Client: The target is a DUF4325 domain-containing protein, with this sequence: MTVAQRNRVRTINILNEFSRTPGGRYYTDGPASGQKFREEVLIPALAENDHLTIEMDGTRGYPSSFLEEAFGGLVREMKWSREEFQRRITLRASPDFSIYISDINFHVSKASDGGRR

The starting minibinder is: MIEEIVREILREYRRYGLDYMKDYFIRKTEEGYKLTFYADNGEIIYEIVLPKEEVLEVLERLREYL

Backbone model:
Amino acid sequence: MTVAQRNRVRTINILNEFSRTPGGRYYTDGPASGQKFREEVLIPALAENDHLTIEMDGTRGYPSSFLEEAFGGLVREMKWSREEFQRRITLRASPDFSIYISDINFHVSKASDGGRR
Amino acid sequence: MIEEIVREILREYRRYGLDYMKDYFIRKTEEGYKLTFYADNGEIIYEIVLPKEEVLEVLERLREYL
Repeated sequence: MTVAQRNRVRTINILNEFSRTPGGRYYTDGPASGQKFREEVLIPALAENDHLTIEMDGTRGYPSSFLEEAFGGLVREMKWSREEFQRRITLRASPDFSIYISDINFHVSKASDGGRR
Repeated sequence: MIEEIVREILREYRRYGLDYMKDYFIRKTEEGYKLTFYADNGEIIYEIVLPKEEVLEVLERLREYL
């Protein structure tokens, strides 16, 4: 059923499905790096779903290197515009965690623009 | 005051021989948002607690310089 495949949505809860303590940029930086989240969680889920909702609450927080590698790295690897990112990814956070959404949006914008300074 | 904070952060990076931010971490505390900047060896080179909006403004200004 080709129609059934076009509107698949999945929610990924980072706390429950990845780590309470996300950190590091690359695999070599620790067990819960941005590279690992991108490669083992985001990309496989995007292959199976048209849209992902990312629930961010409950972790200890997110270093900027984690967020840049996971999400900036995603748009670089997929060669997405910012609009394609917004079509495929919804970020969800409480007010206390919303500052990380601001950080992700910056990283995605920079990565989609080719890293202009 | 934001301008002075940005200038202090940039000065610390230059003292370490770094050309831009390597990593930073933002964490909510009871006093506000703690913004911590790291050198590439993991040392804290600058740390400050600010209201959320001021953290965002500091980062916006740093992005313009780096």

Consultant: The structures are modeled, so every effect on binding is a prediction, not a measurement.

Client: Will p.Tyr24Phe and p.Lys52Tyr let the binder engage the target more strongly?

Consultant: No, far less strongly, by prediction. The binder's Tyr24, on its first strand, pairs backbones with target Ser64 and hydrogen-bonds to Asp103. Its Lys52, on the second helix, hydrogen-bonds to target Ser98 and rests against Ile99. The variant has no reliable placement. Losing the tyrosine hydroxyl may matter, but either swap could be responsible.

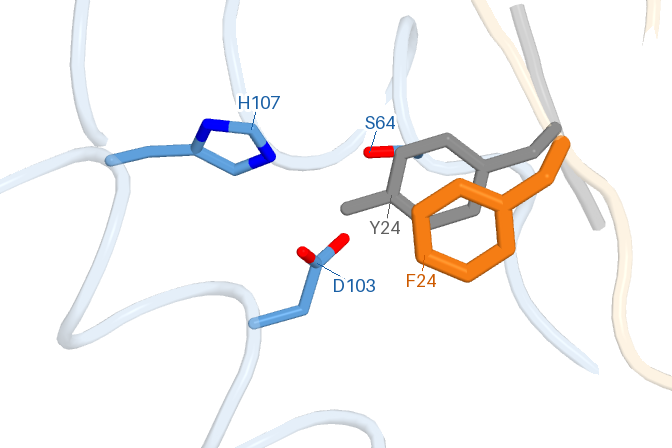
The p.Tyr24Phe swap beside target Ser64, Asp103 and His107, with the old side chain gray, the new one orange and target residues blue. In every panel, a dashed line is a polar contact in that particular model; the text follows the consensus of the predictions, so the two can differ.

Client: Is the starting binder improved by p.Tyr20Ala, p.Arg27Trp and p.Leu59Lys?

Consultant: It appears not; predicted binding worsens greatly. Binder Trp27 lies against target Arg60, which the arginine only grazes. Binder Lys59 gains a salt bridge to target Asp103 and contact with Phe106, while loop position 20 has no lasting contact either way. These added contacts don't explain the decline.

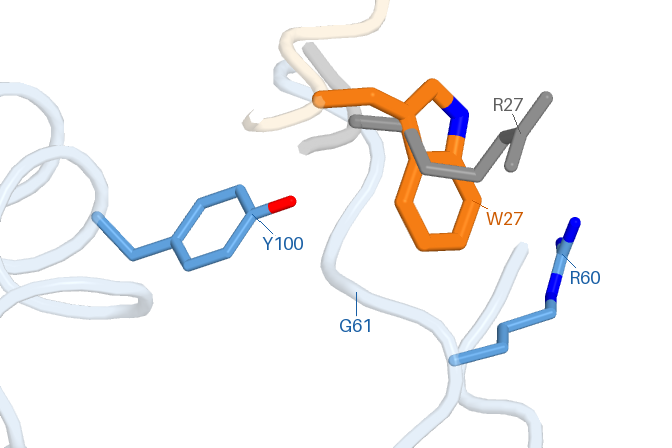
The p.Arg27Trp swap beside target Arg60, Gly61 and Tyr100.

Client: Is binding lost with p.Asp23Asn, p.Leu59Phe and p.Leu66Ala?

Consultant: Yes, predicted binding declines sharply from the start. Binder Asp23 hydrogen-bonds to the backbone of target Ser64 and Ser65 and to the Ser65 side chain, whereas both leucines have little or no contact. Asparagine keeps the shape without the charge, but no dependable complex emerges to show which swap hurts.

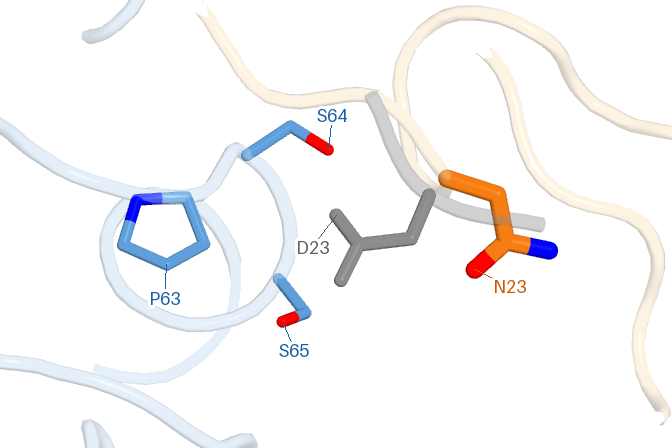
The p.Asp23Asn swap beside target Pro63, Ser64 and Ser65.

Client: Will p.Glu3Arg and p.Phe25Met make the binder hold more strongly?

Consultant: Yes, more strongly in the prediction, making this the best design so far. On the binder's strand, Met25 keeps phenylalanine's contacts with target Gly61, Tyr62 and Pro63 but leaves Arg60, whose backbone now hydrogen-bonds to binder Arg27. Binder Leu56 and Arg63 reach target Ser102 and Lys110 respectively, while binder Val55 leaves target Ile99. Flexible methionine may suit the target's loop better, though Arg3, without steady contact on the binder's first helix, could also contribute.

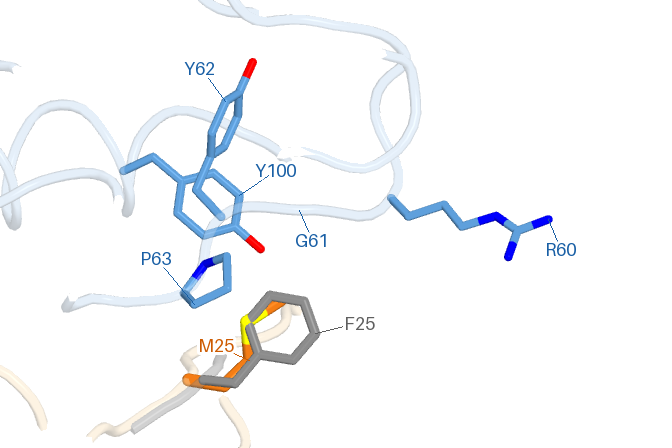
The p.Phe25Met swap beside target Arg60, Gly61, Tyr62 and Pro63.

Client: Is this new binder improved by p.Tyr24Met and p.Ile26Trp?

Consultant: It appears not; modeled binding is much worse, with no convincing docked arrangement. Methionine cannot reproduce binder Tyr24's hydrogen bonds to target Asp103 and His107. Binder Ile26 sits against target Ile99 and makes a backbone hydrogen bond to Tyr100, where bulky tryptophan might crowd the strand.

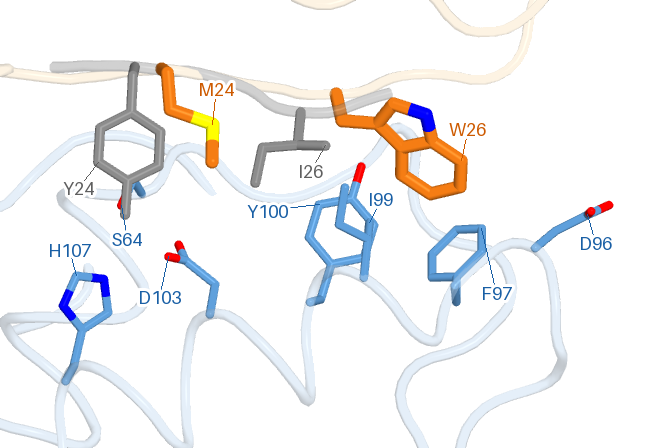
The p.Tyr24Met and p.Ile26Trp swaps beside target Ser64, Ile99, Tyr100 and Asp103.

Client: Is binding lost with p.Ile26Val and p.Lys52Tyr?

Consultant: Yes, computed binding declines. Binder Val26 retains target Ile99 and Tyr100 as partners, and binder Tyr52 retains target Ser98 and Ile99, adding a hydrogen bond to the latter's backbone. Along the helix, binder Leu59 gains target Ile99, binder Leu56 loses target Ser102, and binder Arg63 trades target Lys110 for a salt bridge with Asp103. The helix may settle less favorably with these side-chain sizes.

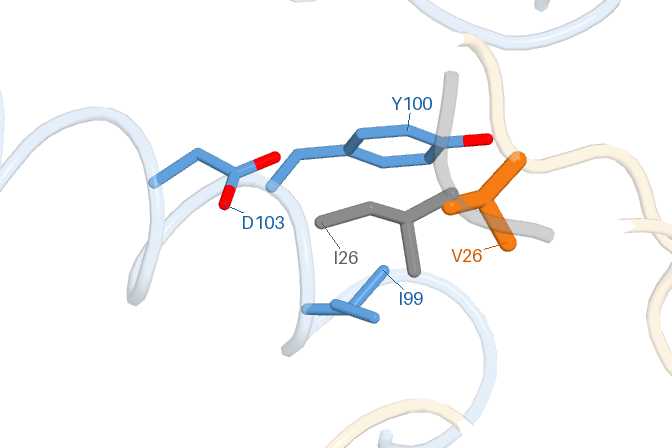
The p.Ile26Val swap beside target Ile99, Tyr100 and Asp103.

Client: Will p.Tyr20Trp, p.Ile26Tyr and p.Arg63Phe strengthen engagement?

Consultant: No, it is predicted to be far weaker, and the binder's position becomes uncertain. Binder Arg63 lies along target Phe106 and Lys110 and forms a salt bridge with Asp113, which phenylalanine cannot do. Tyrosine may also be too large for binder Ile26's place against target Ile99. Binder Tyr20 has no steady contact to lose.

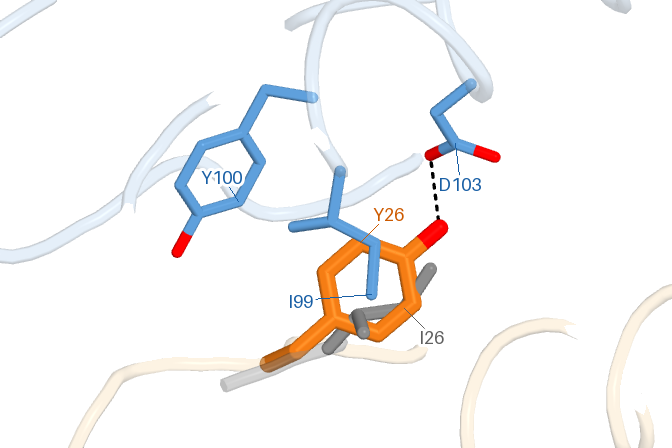
The p.Ile26Tyr swap beside target Ile99, Tyr100 and Asp103.

Client: Is the binder improved by p.Tyr20His and p.Leu59Phe?

Consultant: It appears not; predicted binding falls steeply. Binder Leu59 rests on target Phe106, but phenylalanine finds no stable contact, and position 20 still has none. The binder's helix also loses target Ser102 and Lys110, although its Val55 regains target Ile99. Leucine's shape may matter here more than hydrophobicity alone, though this step doesn't isolate it.

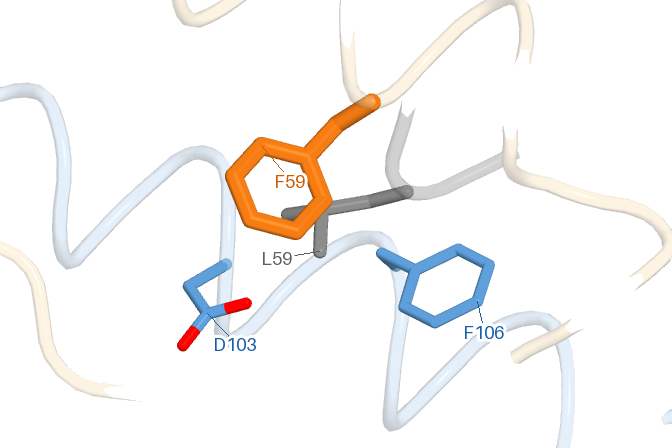
The p.Leu59Phe swap beside target Asp103 and Phe106.

Client: Is binding lost with p.Asp23Trp and p.Tyr24Pro?

Consultant: Yes, expected binding drops heavily, leaving no trustworthy complex. Proline lacks both a backbone amide hydrogen and a hydroxyl, so it probably disrupts binder Tyr24's pairing with target Ser64 along with its bonds to Asp103 and His107. Tryptophan also removes the carboxylate facing target Ser65, at unknown cost.

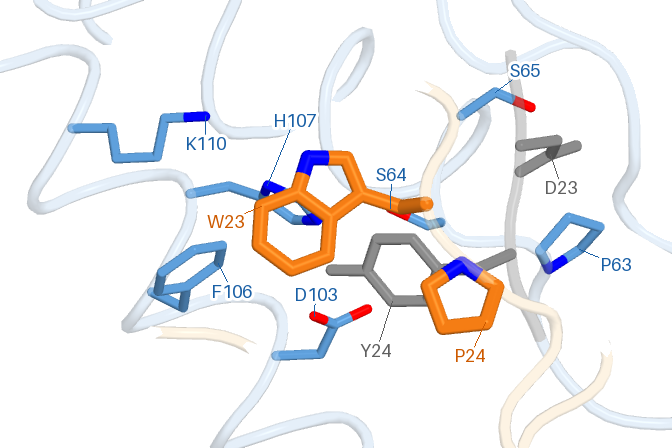
The p.Asp23Trp and p.Tyr24Pro swaps, overlaid on the earlier design's pose, beside target Ser64, Ser65 and Asp103.

Client: Will p.Asp23Ile, p.Tyr24His and p.Lys28Glu let it engage more strongly?

Consultant: No, far less strongly in the model, with no settled placement. Isoleucine cannot make binder Asp23's side-chain hydrogen bonds, and histidine may fall short of target Asp103 and His107. Binder Lys28 lies against target Asp96, so glutamate could introduce repulsion. These effects can't be separated.

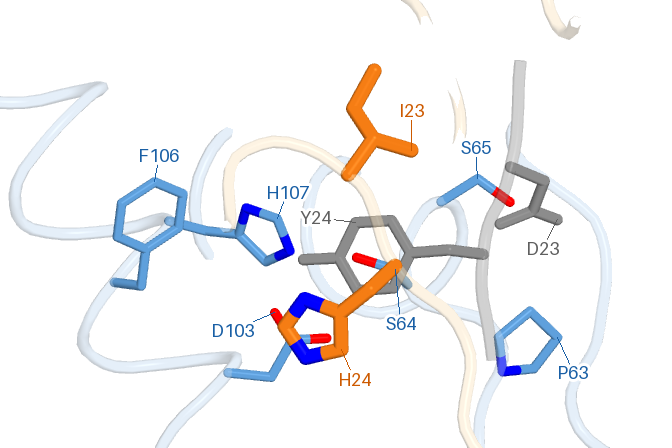
The p.Tyr24His and p.Asp23Ile swaps beside target Ser64, Ser65, Asp103 and His107.

Client: Is the binder improved by p.Met21Phe, p.Asp23Tyr and p.Glu31Asp?

Consultant: It appears so; predicted binding improves, and all three join the best design so far. Binder Tyr23 gives up aspartate's hydrogen bonds and only brushes target Pro63, Ser64 and Ser65. The binder's loop positions 21 and 31 have no consistent contact before or after. The contacts don't explain the gain, but those hydrogen bonds look dispensable here.

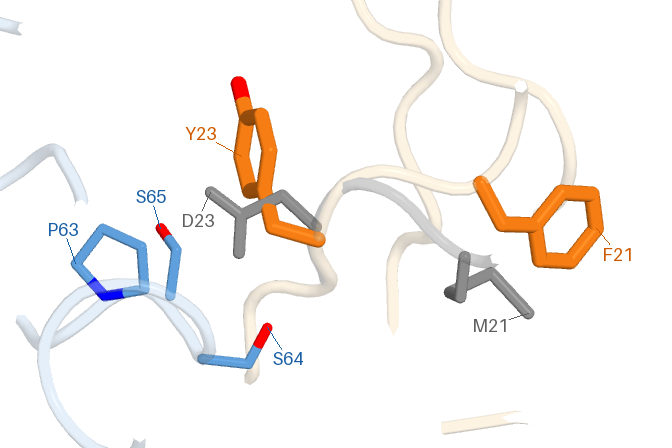
The p.Asp23Tyr and p.Met21Phe swaps with target Pro63, Ser64 and Ser65.

Client: Does that design lose binding with p.Met25Leu, p.Tyr33Trp and p.Glu60Phe?

Consultant: Yes, modeled binding declines. Binder Leu25 keeps target Pro63 but loses Gly61 and Tyr62, perhaps because branched leucine follows the loop less closely. Trp33, on the binder's second strand, still meets target Ile99, while binder Phe60 loses glutamate's faint touch on target Phe106. Binder Val55 gains target Ile99, but binder Leu59 leaves target Phe106, and binder Arg63 loses target Lys110 and Asp113.

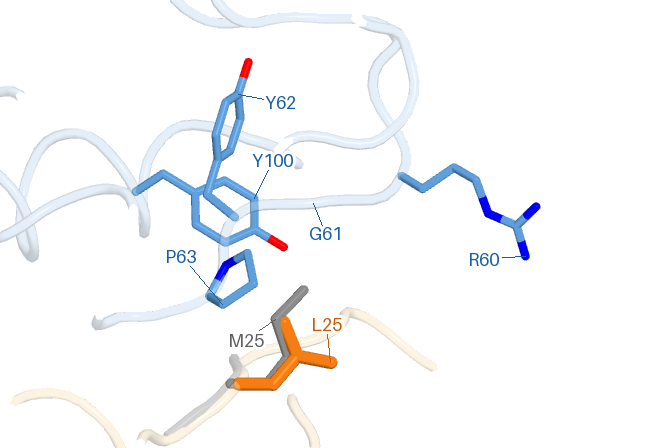
The p.Met25Leu swap beside target Gly61, Tyr62 and Pro63.

Client: Will p.Tyr24Gln and p.Arg63Ala give a stronger hold?

Consultant: No, a much weaker one is predicted, without a credible binding position. Glutamine can hydrogen-bond but lacks the ring that binder Tyr24 sets against target Ser64, Asp103 and His107. Alanine lacks binder Arg63's reach toward target Phe106 and Lys110 and its charge for Asp113. Strand and helix probably both suffer.

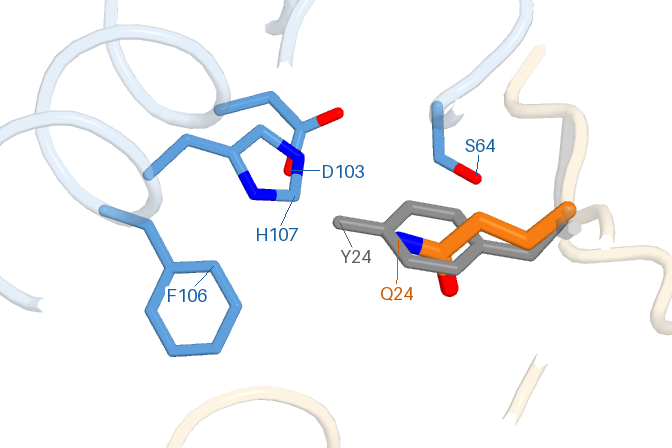
The p.Tyr24Gln swap, overlaid on the earlier design's pose, beside target Ser64, Asp103 and His107.

Client: Is the binder improved by p.Met25Pro and p.Arg27Asn?

Consultant: It appears not; computed binding worsens greatly, and the docking is unresolved. Binder Met25 covers target Gly61 through Pro63, and binder Arg27 bonds to target Arg60's backbone. Proline may distort the strand, and asparagine may be too short to keep that bond.

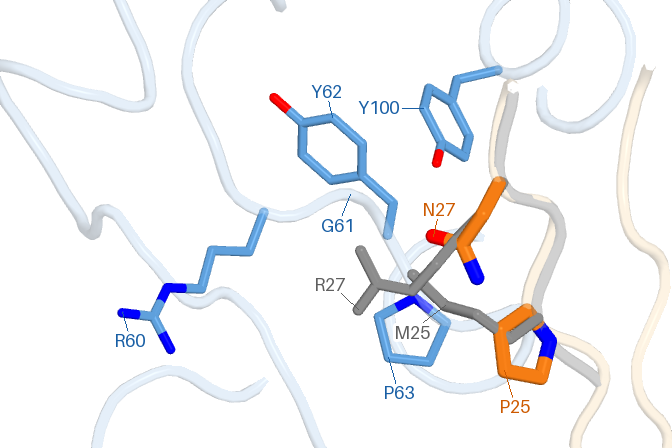
The p.Met25Pro and p.Arg27Asn swaps, overlaid on the earlier design's pose, beside target Arg60 through Pro63.

Client: Is binding lost with p.Phe21Tyr, p.Lys52Glu and p.Leu56Arg?

Consultant: Yes, predicted binding falls sharply, with no reliable complex. Binder Lys52 bonds to target Ser98 and leans on Ile99, while binder Leu56 covers target Ile99 and Ser102. Shorter glutamate and charged arginine plausibly suit that nonpolar isoleucine poorly. Binder Phe21 has no regular contact to give up.

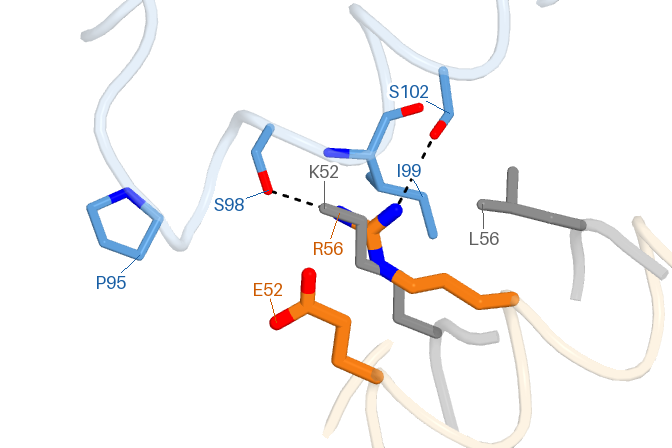
The p.Leu56Arg and p.Lys52Glu swaps beside target Ser98, Ile99 and Ser102.

Client: Will p.Val55Ala and p.Glu60Arg let the binder engage more strongly?

Consultant: No, far less strongly, by prediction, and its placement is doubtful. In the best design so far, binder Val55 has no steady contact and binder Glu60 only skims target Phe106, so contacts don't explain this. The swaps might disturb the helix's own packing or charge balance.

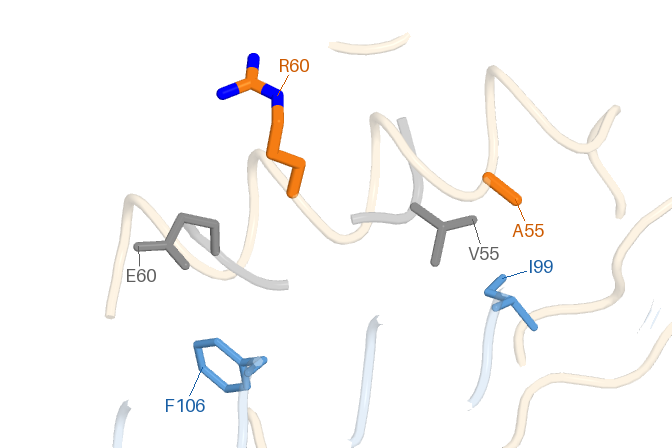
The p.Val55Ala and p.Glu60Arg swaps with target Ile99 and Phe106.

Client: Is the binder improved by p.Leu56Met and p.Leu59Pro?

Consultant: It appears not; expected binding is far worse, with no clear bound arrangement. Binder Leu56 meets target Ile99 and Ser102, and binder Leu59 meets target Phe106. Methionine stays nonpolar, whereas proline tends to break helices, making it the likelier, though unproven, cause.

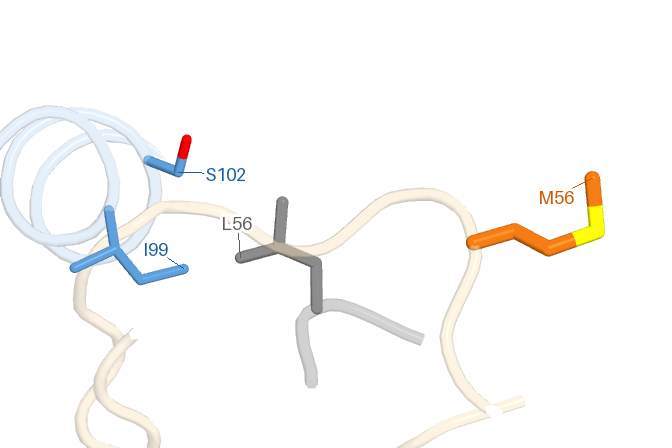
The p.Leu56Met swap, overlaid on the earlier design's pose, beside target Ile99 and Ser102.

Client: Is binding lost with p.Met1Ser, p.Glu4Arg and p.Tyr13Leu?

Consultant: No, a gain is predicted, and this becomes the best design so far. These positions, at the binder's amino terminus and in its first helix, make no lasting target contact before or after. An effect on the binder's own fold is possible, but the contacts offer no explanation.

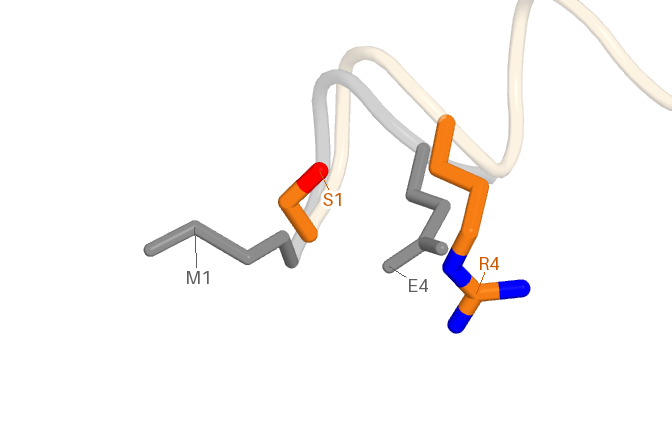
The p.Met1Ser and p.Glu4Arg swaps, with no target residue near enough to draw.

Client: Will p.Tyr23Gln, p.Arg27Gly and p.Arg63Asn let that design engage more strongly?

Consultant: No, far less strongly in the prediction. Binder position 23 trades packing against target Pro63 for a glancing touch on Ser64, and binder Gly27 loses the bond to target Arg60. Binder Asn63 still meets target Phe106 and hydrogen-bonds to Lys110, but lacks the Asp113 salt bridge. Binder Tyr24 also stops packing against target His107, and binder Leu59 and Leu66 leave target Phe106, suggesting a broadly loosened interface.

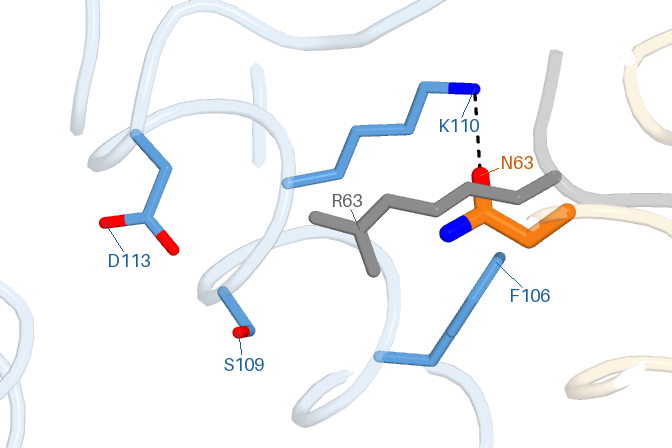
The p.Arg63Asn swap beside target Phe106, Lys110 and Asp113.

Client: Which design is best overall?

Consultant: The one carrying p.Met1Ser, p.Glu3Arg, p.Glu4Arg, p.Tyr13Leu, p.Met21Phe, p.Asp23Tyr, p.Phe25Met and p.Glu31Asp. It is predicted to bind far better than the start, with a confidently modeled interface.

Its sequence is: SIRRIVREILRELRRYGLDYFKYYMIRKTEDGYKLTFYADNGEIIYEIVLPKEEVLEVLERLREYL

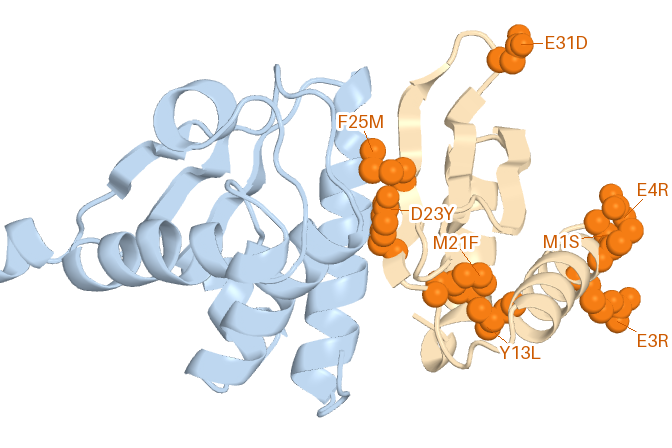
The whole final complex, with the target pale blue, the binder pale orange and side chains that differ from the start as orange spheres.

Client: What does this target want from a binder?

Consultant: The predictions favor a strand and a helix working together. On the binder's strand, they favor Tyr24, whose backbone pairs with target Ser64 and whose hydroxyl-bearing ring reaches Asp103 and His107. Around it, the binder's aromatic Tyr23 and flexible Met25 cover target Pro63, its medium-sized Ile26 meets target Ile99, and its long Arg27 reaches target Arg60's backbone.

On the binder's helix, they favor Lys52 for target Ser98, aliphatic Val55, Leu56 and Leu59 for target Ile99, Ser102 and Phe106 respectively, and positively charged Arg63 for target Asp113. Binder Tyr33 and Leu66 add cover over target Ile99 and Phe106.

They disfavor replacing binder Tyr24, putting proline in the strand or helix, resizing Ile26, and adding bulk or charge at the helix's leucines. Every step combines swaps, so these preferences are inferences, and extra contacts alone do not ensure better predicted binding.